# Side-chain substitutions in a nanobody designed against aminoglycoside-2''-adenylyltransferase

The target was aminoglycoside-2''-adenylyltransferase, a bacterial enzyme that inactivates aminoglycoside antibiotics. The binder was a 114-residue nanobody.

Target sequence: MRTDIDNWMPITVSRIYEVFSEIPISWCIAGGWALDLHLGNKSRQHSDIDVIIIRKDQLVAYQFLKRDWTLYKAKDGKLMIWEEGEFLNSTNDVWVSKNNNSPWAFQIMLIDSEESCWIYKREKSIKRAINEIFLRTPEGIPYLKPEVQLLYKAGSSQVREKDYNDFQTILPILSLEEKEWLKLSLKQQFPEGHAWVKYLN

Starting nanobody: QVQLVETGGGLVQPGGSLRLSCTASGFTFSTFLMTWYRQAPGKQRELVAVITNDGSSINYTDSVRGRFTISRDNTKNMVYLQMNSLKPEDTAVYYCNVRGGFSWGQGTQVTVSS

Computed backbone of the complex, before any changes:
């Protein structure tokens, strides 16, 4: 069990691409890095780096990564070894380090799916085909579409100041279609209203 | 490999005009949105203009709206920035970029001075 939650030395986007390029399942960069990849510019310092894996594919990801990496399931501020063969039903976050004594290198976010559709866990009526939620850089690095990444940031129980800043930074390059999708999604999750909706016109 | 080459910068008096060009290669240009950024000495690189892959949506930072026009030619893999009514505060190195690209070109210097 590890409790060193601040012990980050994240690997680069390029290194993530090297690690995951041959994995036989869908994956993409997520989080603040997904937004910066969409911008084509580093907008701020990032303390971590996130990779999305579909929950049903988790054991393939485990077998692929275990040779070079140590995987920890995150629960209640504690990081416990992910055991071989253990299927994570309720855990959404897996932290990865080189070994038991190494800083955290990257984080895996497990997302839910049904019949090739991504399902948004906080409002399950929001779903899209998995092949429609990723984009690629010109170099081929897959990343989460900005409107989907912003939904995760906006829909959190704790919208942080950096999440608002990320939203304002990306907003000028969102397409009308992306803004409309995010606006409708936020209205579905928050029928009483959400502070970001006024910027999505 | 993504390559971006900016041209068309120069020295111009306030109120003058310049047209910047960006030649793009190493990716499928017509499927990506393109941007112009600028960087003044001692300042962070800032967004100037955005154009979608088909030109259907365009956005500008407030300080250039109404003076600058972004356009693109997908048959020539070119993006342009027409800069009118130039002001001393527009002085910067101008860069084009592609959505998701971290491969910056050398940029082109624009200097607005009396």
């Amino acid at each position: 069990m590890r409790t060193d939650i601040d012990n980050w030395m994240p690997i680069t986007v390029s290194r993530i691409y090297e690690v995951f390029s041959e994995i036989p399942i869908s994956w993409c960069i997520a989080g603040g890095w997904a937004l910066d990849l969409h911008l084509g510019n580093k907008s701020r310092q990032h303390s971590d780096i996130d990779v999305i894996i579909i929950r049903k594919d988790q054991l393939v990801a485990y077998q692929f990564l275990k040779r070079d990496w140590t995987l920890y399931k995150a629960k209640d501020g504690k990081l416990m070894i992910w055991e071989e063969g253990e299927f994570l039903n309720s855990t959404n976050d897996v932290w990865v380090s080189k070994n038991n004594n190494s800083p955290w290198a990257f984080q895996i976010m497990l997302i839910d799916s049904e019949e090739s559709c991504w399902i948004y866990k906080r409002e399950k009526s929001i779903k899209r085909a998995i092949n429609e939620i990723f984009l690629r850089t010109p170099e081929g690095i897959p990343y989460l579409k900005p409107e989907v990444q912003l939904l995760y940031k906006a829909g959190s129980s704790q919208v942080r100041e950096k999440d608002y800043n990320d939203f304002q930074t990306i907003l000028p390059i969102l397409s009308l279609e992306e803004k409309e999708w995010l606006k409708l999604s936020l209205k579905q999750q928050f029928p009483e209203g959400h502070a970001w909706v006024k910027y999505l016109n | 490999q993504v390559q971006l080459v900016e041209t068309g910068g120069g020295l111009v008096q306030p109120g003058g005009s310049l047209r910047l060009s960006c030649t793009a290669s190493g990716f499928t240009f017509s499927t990506f949105l393109m941007t112009w950024y600028r960087q003044a000495p001692g300042k962070q690189r800032e967004l100037v203009a955005v154009i979608t892959n088909d030109g259907s949506s365009i956005n500008y930072t407030d300080s250039v709206r109404g003076r600058f026009t972004i356009s693109r030619d997908n048959t020539k893999n070119m993006v342009y920035l027409q800069m009118n009514s130039l002001k001393p505060e527009d002085t910067a190195v101008y860069y084009c970029n592609v959505r998701g690209g971290f491969s910056w070109g050398q940029g082109t210097q624009v200097t607005v001075s009396s």

On the target, the starting site comprised a helix bearing W33, D36, L37 and H38, the following loop at G40–K42, a strand-to-loop turn at T137–P138, and a loop at P172–I173. Numbering is sequential along each chain, rather than by an antibody scheme, and residues are the nanobody's unless assigned to the target.

All structures and changes in binding were computed, and none was checked by experiment. Each variant was made from and compared with the current lead, initially the starting nanobody.

## F32M, G100Y and G101S

F32 in CDR1 rested on target T137 and P138. In CDR3, G100 formed backbone hydrogen bonds with target L37 and H38, while G101 grazed target L37, G40 and P138.

Predicted affinity fell, and the variant was dropped. No reliable complex emerged. Tyrosine may have crowded the close backbone approach at position 100, although that substitution was not isolated.

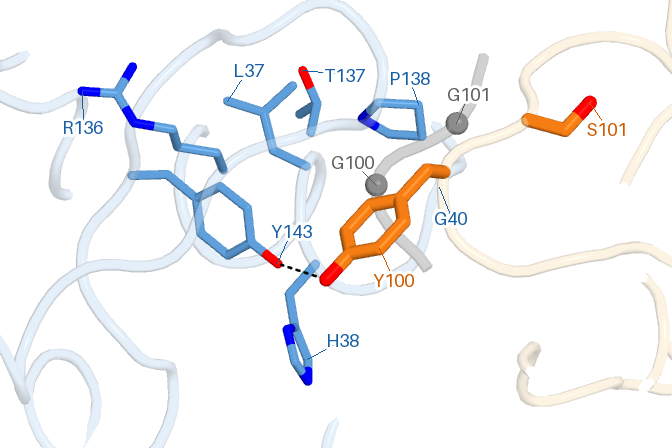
G100Y and G101S near target L37, H38 and P138, with old side chains in gray, new ones in orange and target residues in blue. Dashes in these pictures mark polar contacts in a single prediction; the text counts only contacts that most of the models share.

## T31S, F32Y and G101Y

T31 in CDR1 had no regular partner, F32 lay against target T137 and P138, and G101 met the target only lightly.

This combination lowered predicted affinity and was not kept. Its binding orientation was uncertain, leaving no contacts to explain the loss.

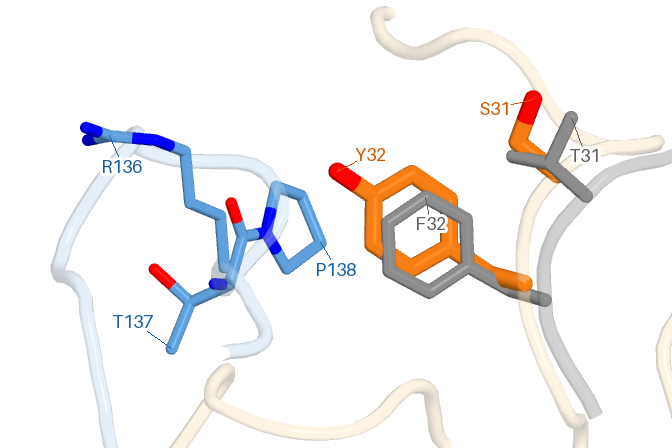
F32Y and T31S with target R136, T137 and P138.

## N59L, R99Y and S103T

N59 in CDR2 hydrogen-bonded to the backbone of target P172. In CDR3, R99 leaned on target H38, and S103 brushed target E139.

Predicted affinity declined, so the starting design remained the current lead. The variant could not be placed reliably. Leucine cannot supply asparagine's side-chain hydrogen bond, which may have contributed.

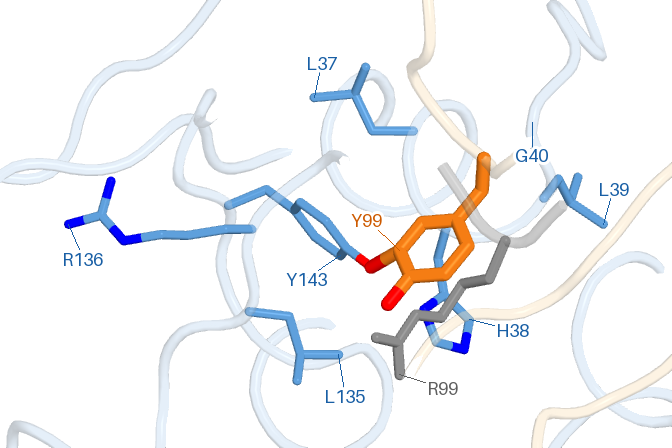
R99Y with target H38, R136 and Y143.

## V98I, G100W and F102L

These CDR3 substitutions replaced V98, against target P138; G100, bonded to the target helix backbone; and F102, nestled among target W33, D36, L37 and G40–K42.

The variant was rejected after predicted affinity fell. Its placement was unresolved. Crowding by tryptophan and loss of the broad phenylalanine ring were both plausible causes.

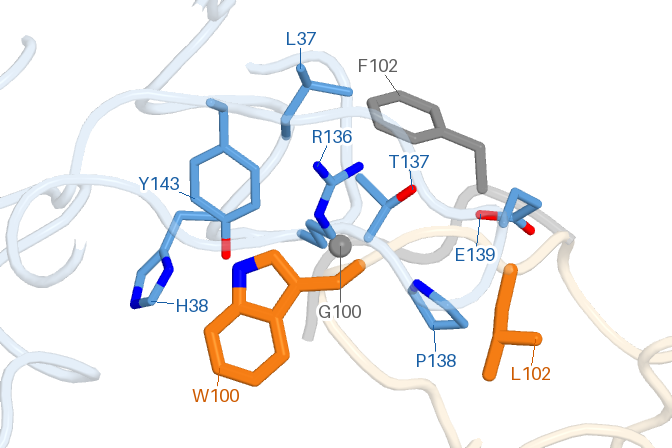
G100W and F102L, laid onto the earlier design's pose, with target L37, H38 and P138.

## T52W, N53D and S103T

T52 and N53 in CDR2 made no persistent contact with the target, and S103 only skimmed target E139.

Predicted affinity rose sharply, and this variant became the current lead. W52 covered target I173, L174 and S175, whereas D53 stayed uninvolved and T103 remained marginal. R99 gained a hydrogen bond to the target R136 backbone, while L47 lost target I173. The large indole probably helped by burying more of this partly hydrophobic loop, although the substitutions were not separated.

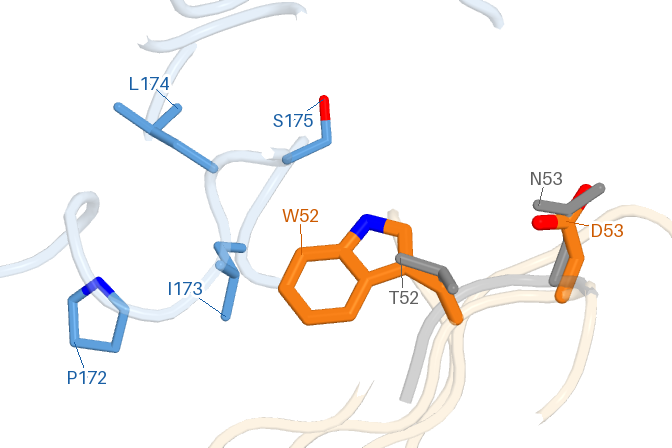
T52W and N53D with target P172, I173, L174 and S175.

## F27L, N59T and F102M

F27 in CDR1 touched target P138, N59 bonded to the target P172 backbone, and F102 sat between target W33 and K42.

A large fall in predicted affinity left the current lead unchanged. No dependable structure of the complex was obtained. Removing both aromatic rings and shortening a hydrogen-bonding side chain may have weakened separate parts of the interface at once.

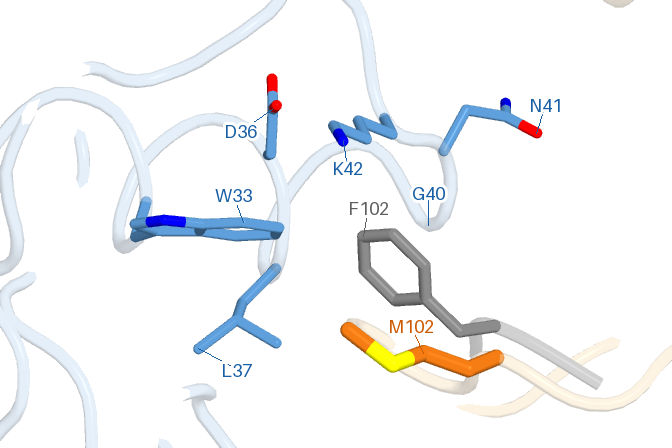
F102M with target W33, D36, L37 and G40–K42.

## F32V, G100Q and G101L

F32 contacted target T137 and P138. In the current lead, G100 paired with the target L37 backbone, and G101 grazed target G40 and P138.

Predicted affinity fell steeply, and the variant was discarded. Its position on the target was uncertain. As with tyrosine and tryptophan, any side chain at position 100 may have obstructed backbone pairing, and valine also offered less surface than F32.

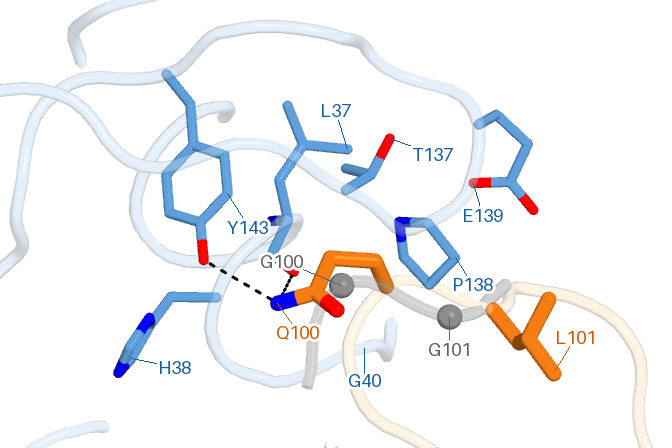
G100Q and G101L with target L37, H38, G40 and P138.

## R99G

R99 lay along target H38 and hydrogen-bonded to target Y143 and the target R136 backbone.

This single substitution reduced predicted affinity and was not retained. G99 kept only faint contact with target H38 and P138. Although G100 regained its backbone bond to target H38, that apparently did not replace arginine's long contact surface and hydrogen-bonding tip.

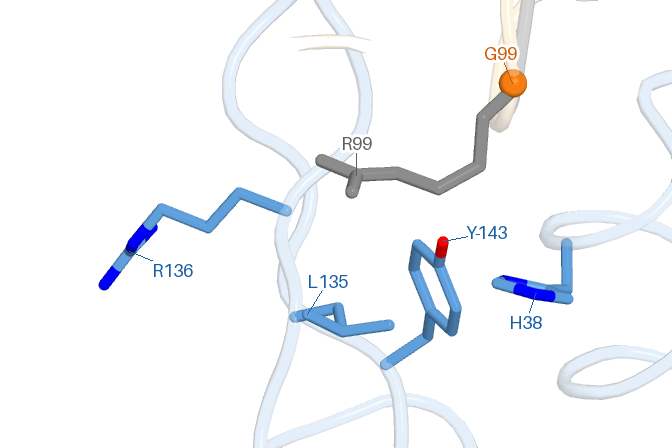
R99G with target H38, L135, R136 and Y143.

## W52N, G101Y and F102M

W52 covered target I173–S175, G101 lightly met target G40 and P138, and F102 contacted the target helix and its following loop.

Predicted affinity went down, and the current lead stood. N52 lost hold of the target, and M102 kept target L37 and G40–K42 but lost W33 and D36. Y101 reached target P138 and E139, but any benefit was presumably outweighed by the lost aromatic contacts.

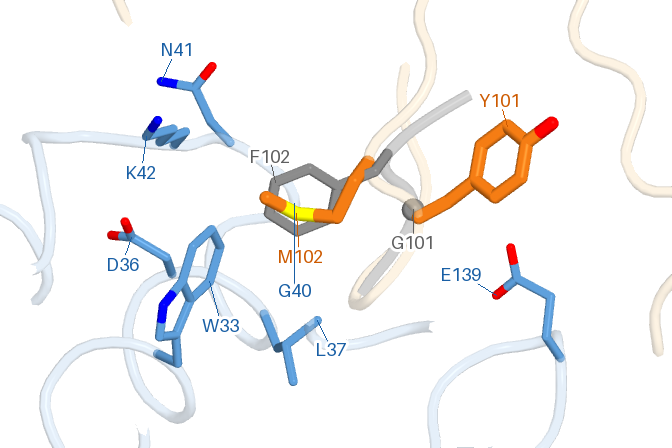
F102M and G101Y with target W33, D36, G40–K42 and E139.

## G101Y

G101, at the fringe of target G40 and P138, was now replaced alone.

Predicted affinity rose, and the variant became the current lead. Y101 reached a new patch at target V13 and S14, while N97 settled against target G40 and R99 against target Y143. The ring probably added buried surface that glycine could not provide. The earlier losses with G101Y may therefore have reflected the accompanying substitutions or, in the first case, the different starting sequence.

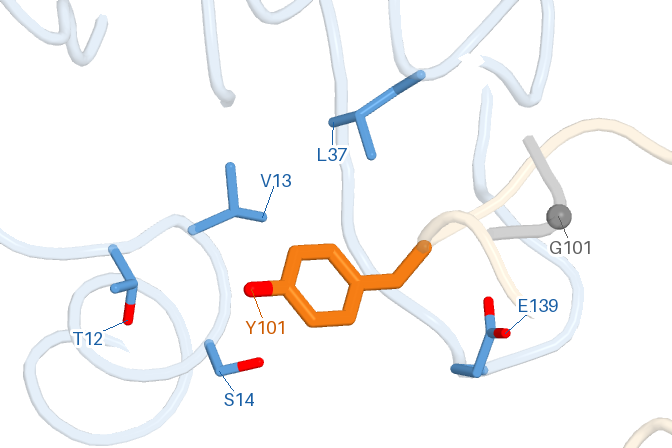
G101Y, with the old binder laid onto the new pose, near target V13, S14, L37 and E139.

## T28I, F32Y and I58T

Neither T28 in CDR1 nor I58 in CDR2 had a lasting target contact, whereas F32 rested on target T137 and P138.

Predicted affinity increased, and all these substitutions were carried forward. Y32 retained target P138 but not T137, and I28 and T58 stayed out of contact. Y101 gained contact with target L37 and bonded through its own backbone to target E139. A subtle loop adjustment was possible, but the contacts did not identify the substitution responsible.

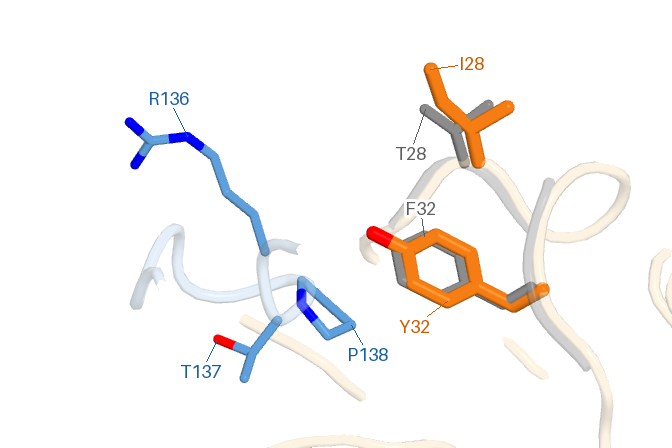
F32Y and T28I with target R136, T137 and P138.

## N59F, F102G and T103R

N59 bonded to the target P172 backbone, F102 contacted target W33, D36 and G40–K42, and T103 brushed target E139.

The variant was set aside after a large fall in predicted affinity. F59 touched target P172 without the hydrogen bond, G102 merely grazed target G40, and R103 found no stable partner. Y101 also lost target S14, L37 and E139. Removing the F102 ring probably emptied its niche and unsettled the neighboring tyrosine.

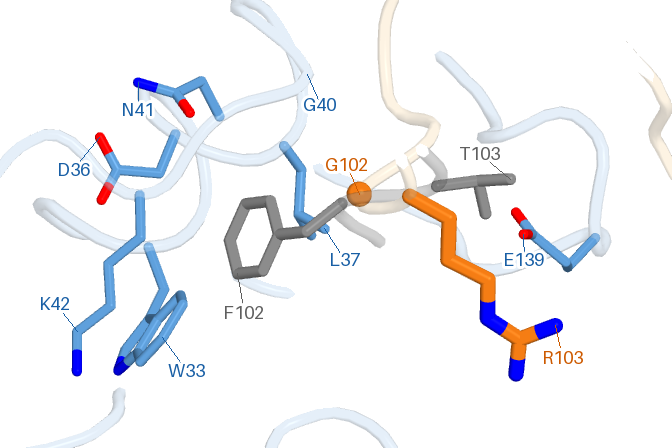
F102G and T103R with target W33, D36, G40–K42 and E139.

## T31K, W52S and T103S

T31 had no consistent partner, W52 spanned target I173–S175, and T103 lightly touched target E139.

Predicted affinity dropped markedly, and the current lead was retained. None of the new residues engaged the target steadily, and Y101 lost target S14. Loss of the indole was the likeliest cause, since serine, like threonine and asparagine, appeared too short to reach the loop.

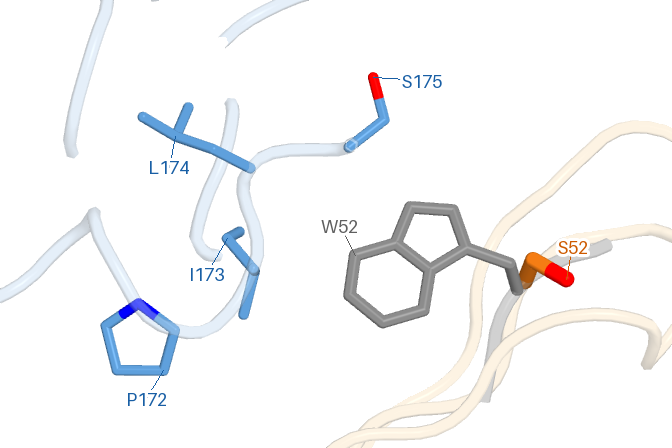
W52S with target P172, I173, L174 and S175.

## L33S, Y101R and F102R

L33 in CDR1 grazed target I173. Y101 contacted target V13, S14, L37 and E139, while F102 occupied the niche beside target W33.

Predicted affinity fell substantially, and the substitutions were abandoned. No credible binding orientation emerged. Flexible, charged arginines were probably poor replacements for rings on these partly nonpolar surfaces, particularly near target K42.

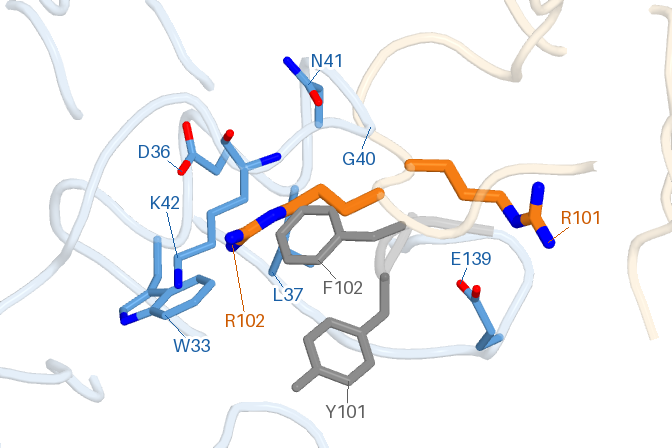
F102R and Y101R, laid onto the earlier design's pose, with target W33, D36, L37, K42 and E139.

## W52R, F102M and T103S

W52 lay across target I173–S175, F102 reached target W33, D36 and G40–K42, and T103 skimmed target E139.

Predicted affinity was much lower, so the current lead stayed. R52 reached only target S175, M102 exchanged target W33 and D36 for L37, and S103 disengaged. N97 and R99 also lost contacts. New hydrogen bonds from Y32 to the backbone of target R136 and T137, and closer contact of Y101 with target E139, apparently could not compensate for the missing rings.

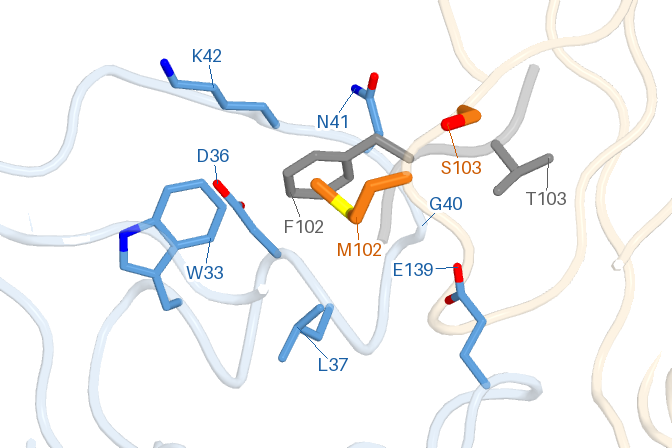
F102M and T103S with target W33, D36, L37, G40–K42 and E139.

## N97Y

N97 in CDR3 sat against target G40 and hydrogen-bonded to the backbone of target L39 and G40.

This substitution alone caused a steep fall in predicted affinity and was rejected. The complex could not be modelled with confidence. Tyrosine was probably too bulky for a position where a compact amide met the target backbone.

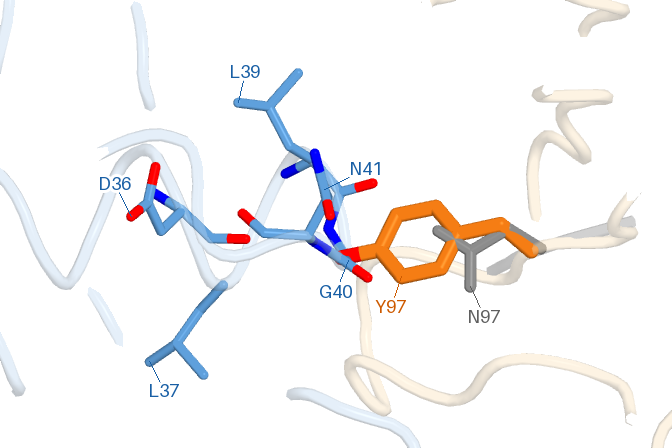
N97Y, laid onto the earlier design's pose, with target L37, L39, G40 and N41.

## T35K

T35 in CDR1 made only glancing contact with target I173.

Predicted affinity decreased, and lysine was not kept. K35 lay against target I173 and bonded to the backbone of target H38 and L39, while F102 regained target L37. However, N97 lost its bond to target L39, and Y101 left target V13 and S14. The added contacts seemed to displace more useful ones, and burying a charge may have carried a further cost.

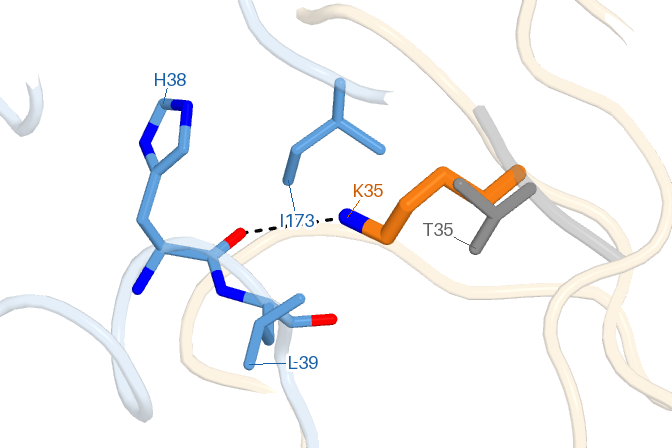
T35K with target H38, L39 and I173.

## W52Y, R99L and F102M

W52 covered target I173–S175, R99 engaged target H38, R136 and Y143, and F102 filled the niche beside target W33.

Predicted affinity fell heavily, leaving the current lead in place. No trustworthy complex was obtained. Loss of arginine's hydrogen bonds and of aromatic surface at positions 52 and 102 could each have contributed.

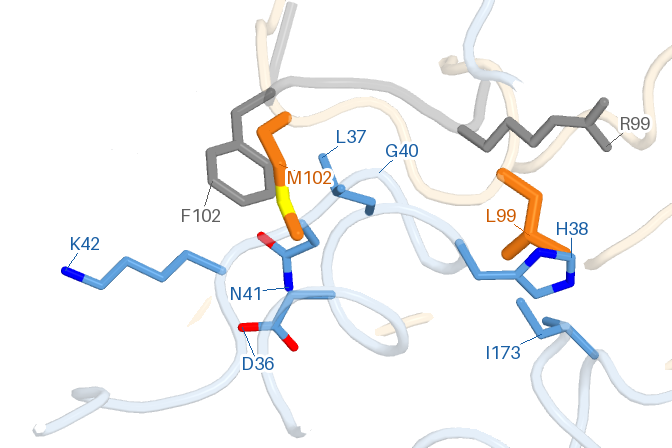
R99L and F102M, laid onto the earlier design's pose, with target D36, H38 and G40–K42.

## Final design and interface preferences

The best design carried T28I, F32Y, T52W, N53D, I58T, G101Y and S103T. Its predicted affinity was far above that of the starting nanobody, and its interface was modelled with confidence.

Final nanobody: QVQLVETGGGLVQPGGSLRLSCTASGFIFSTYLMTWYRQAPGKQRELVAVIWDDGSSTNYTDSVRGRFTISRDNTKNMVYLQMNSLKPEDTAVYYCNVRGYFTWGQGTQVTVSS

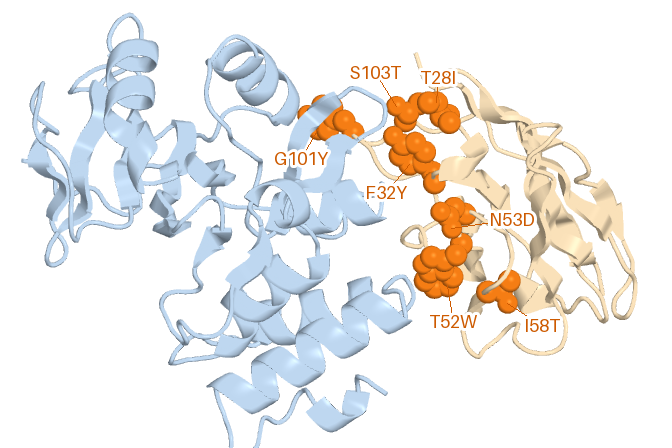
The whole final complex, with the target in pale blue, the binder in pale orange and side chains that differ from the start as orange spheres.

The predictions favored large aromatic side chains on separate patches: W52 over target I173–S175, Y101 against target V13, S14 and L37, and F102 among target W33, D36 and G40–K42. V2, F27, Y32 and V98 surrounded target P138, while L47 and V50 covered target P172 and I173. In the framework, Y37 bonded to the target L39 backbone and joined W104 against target N41.

Between these patches, the predictions favored hydrogen bonds to the target backbone: a compact N97 at target L39 and G40, glycine at position 100 beside target L37, N59 at target P172, and a long R99 reaching target R136 as well as Y143. Single substitutions supported the choices at positions 97, 99 and 101, whereas those at 52, 59, 100 and 102 were inferred from combinations.

The predictions disfavored bulk at positions 97 and 100, removal of the R99 side chain, smaller or more flexible replacements for W52 and F102, and lysine at position 35. Extra hydrogen bonds did not raise predicted affinity when established contacts were lost in exchange.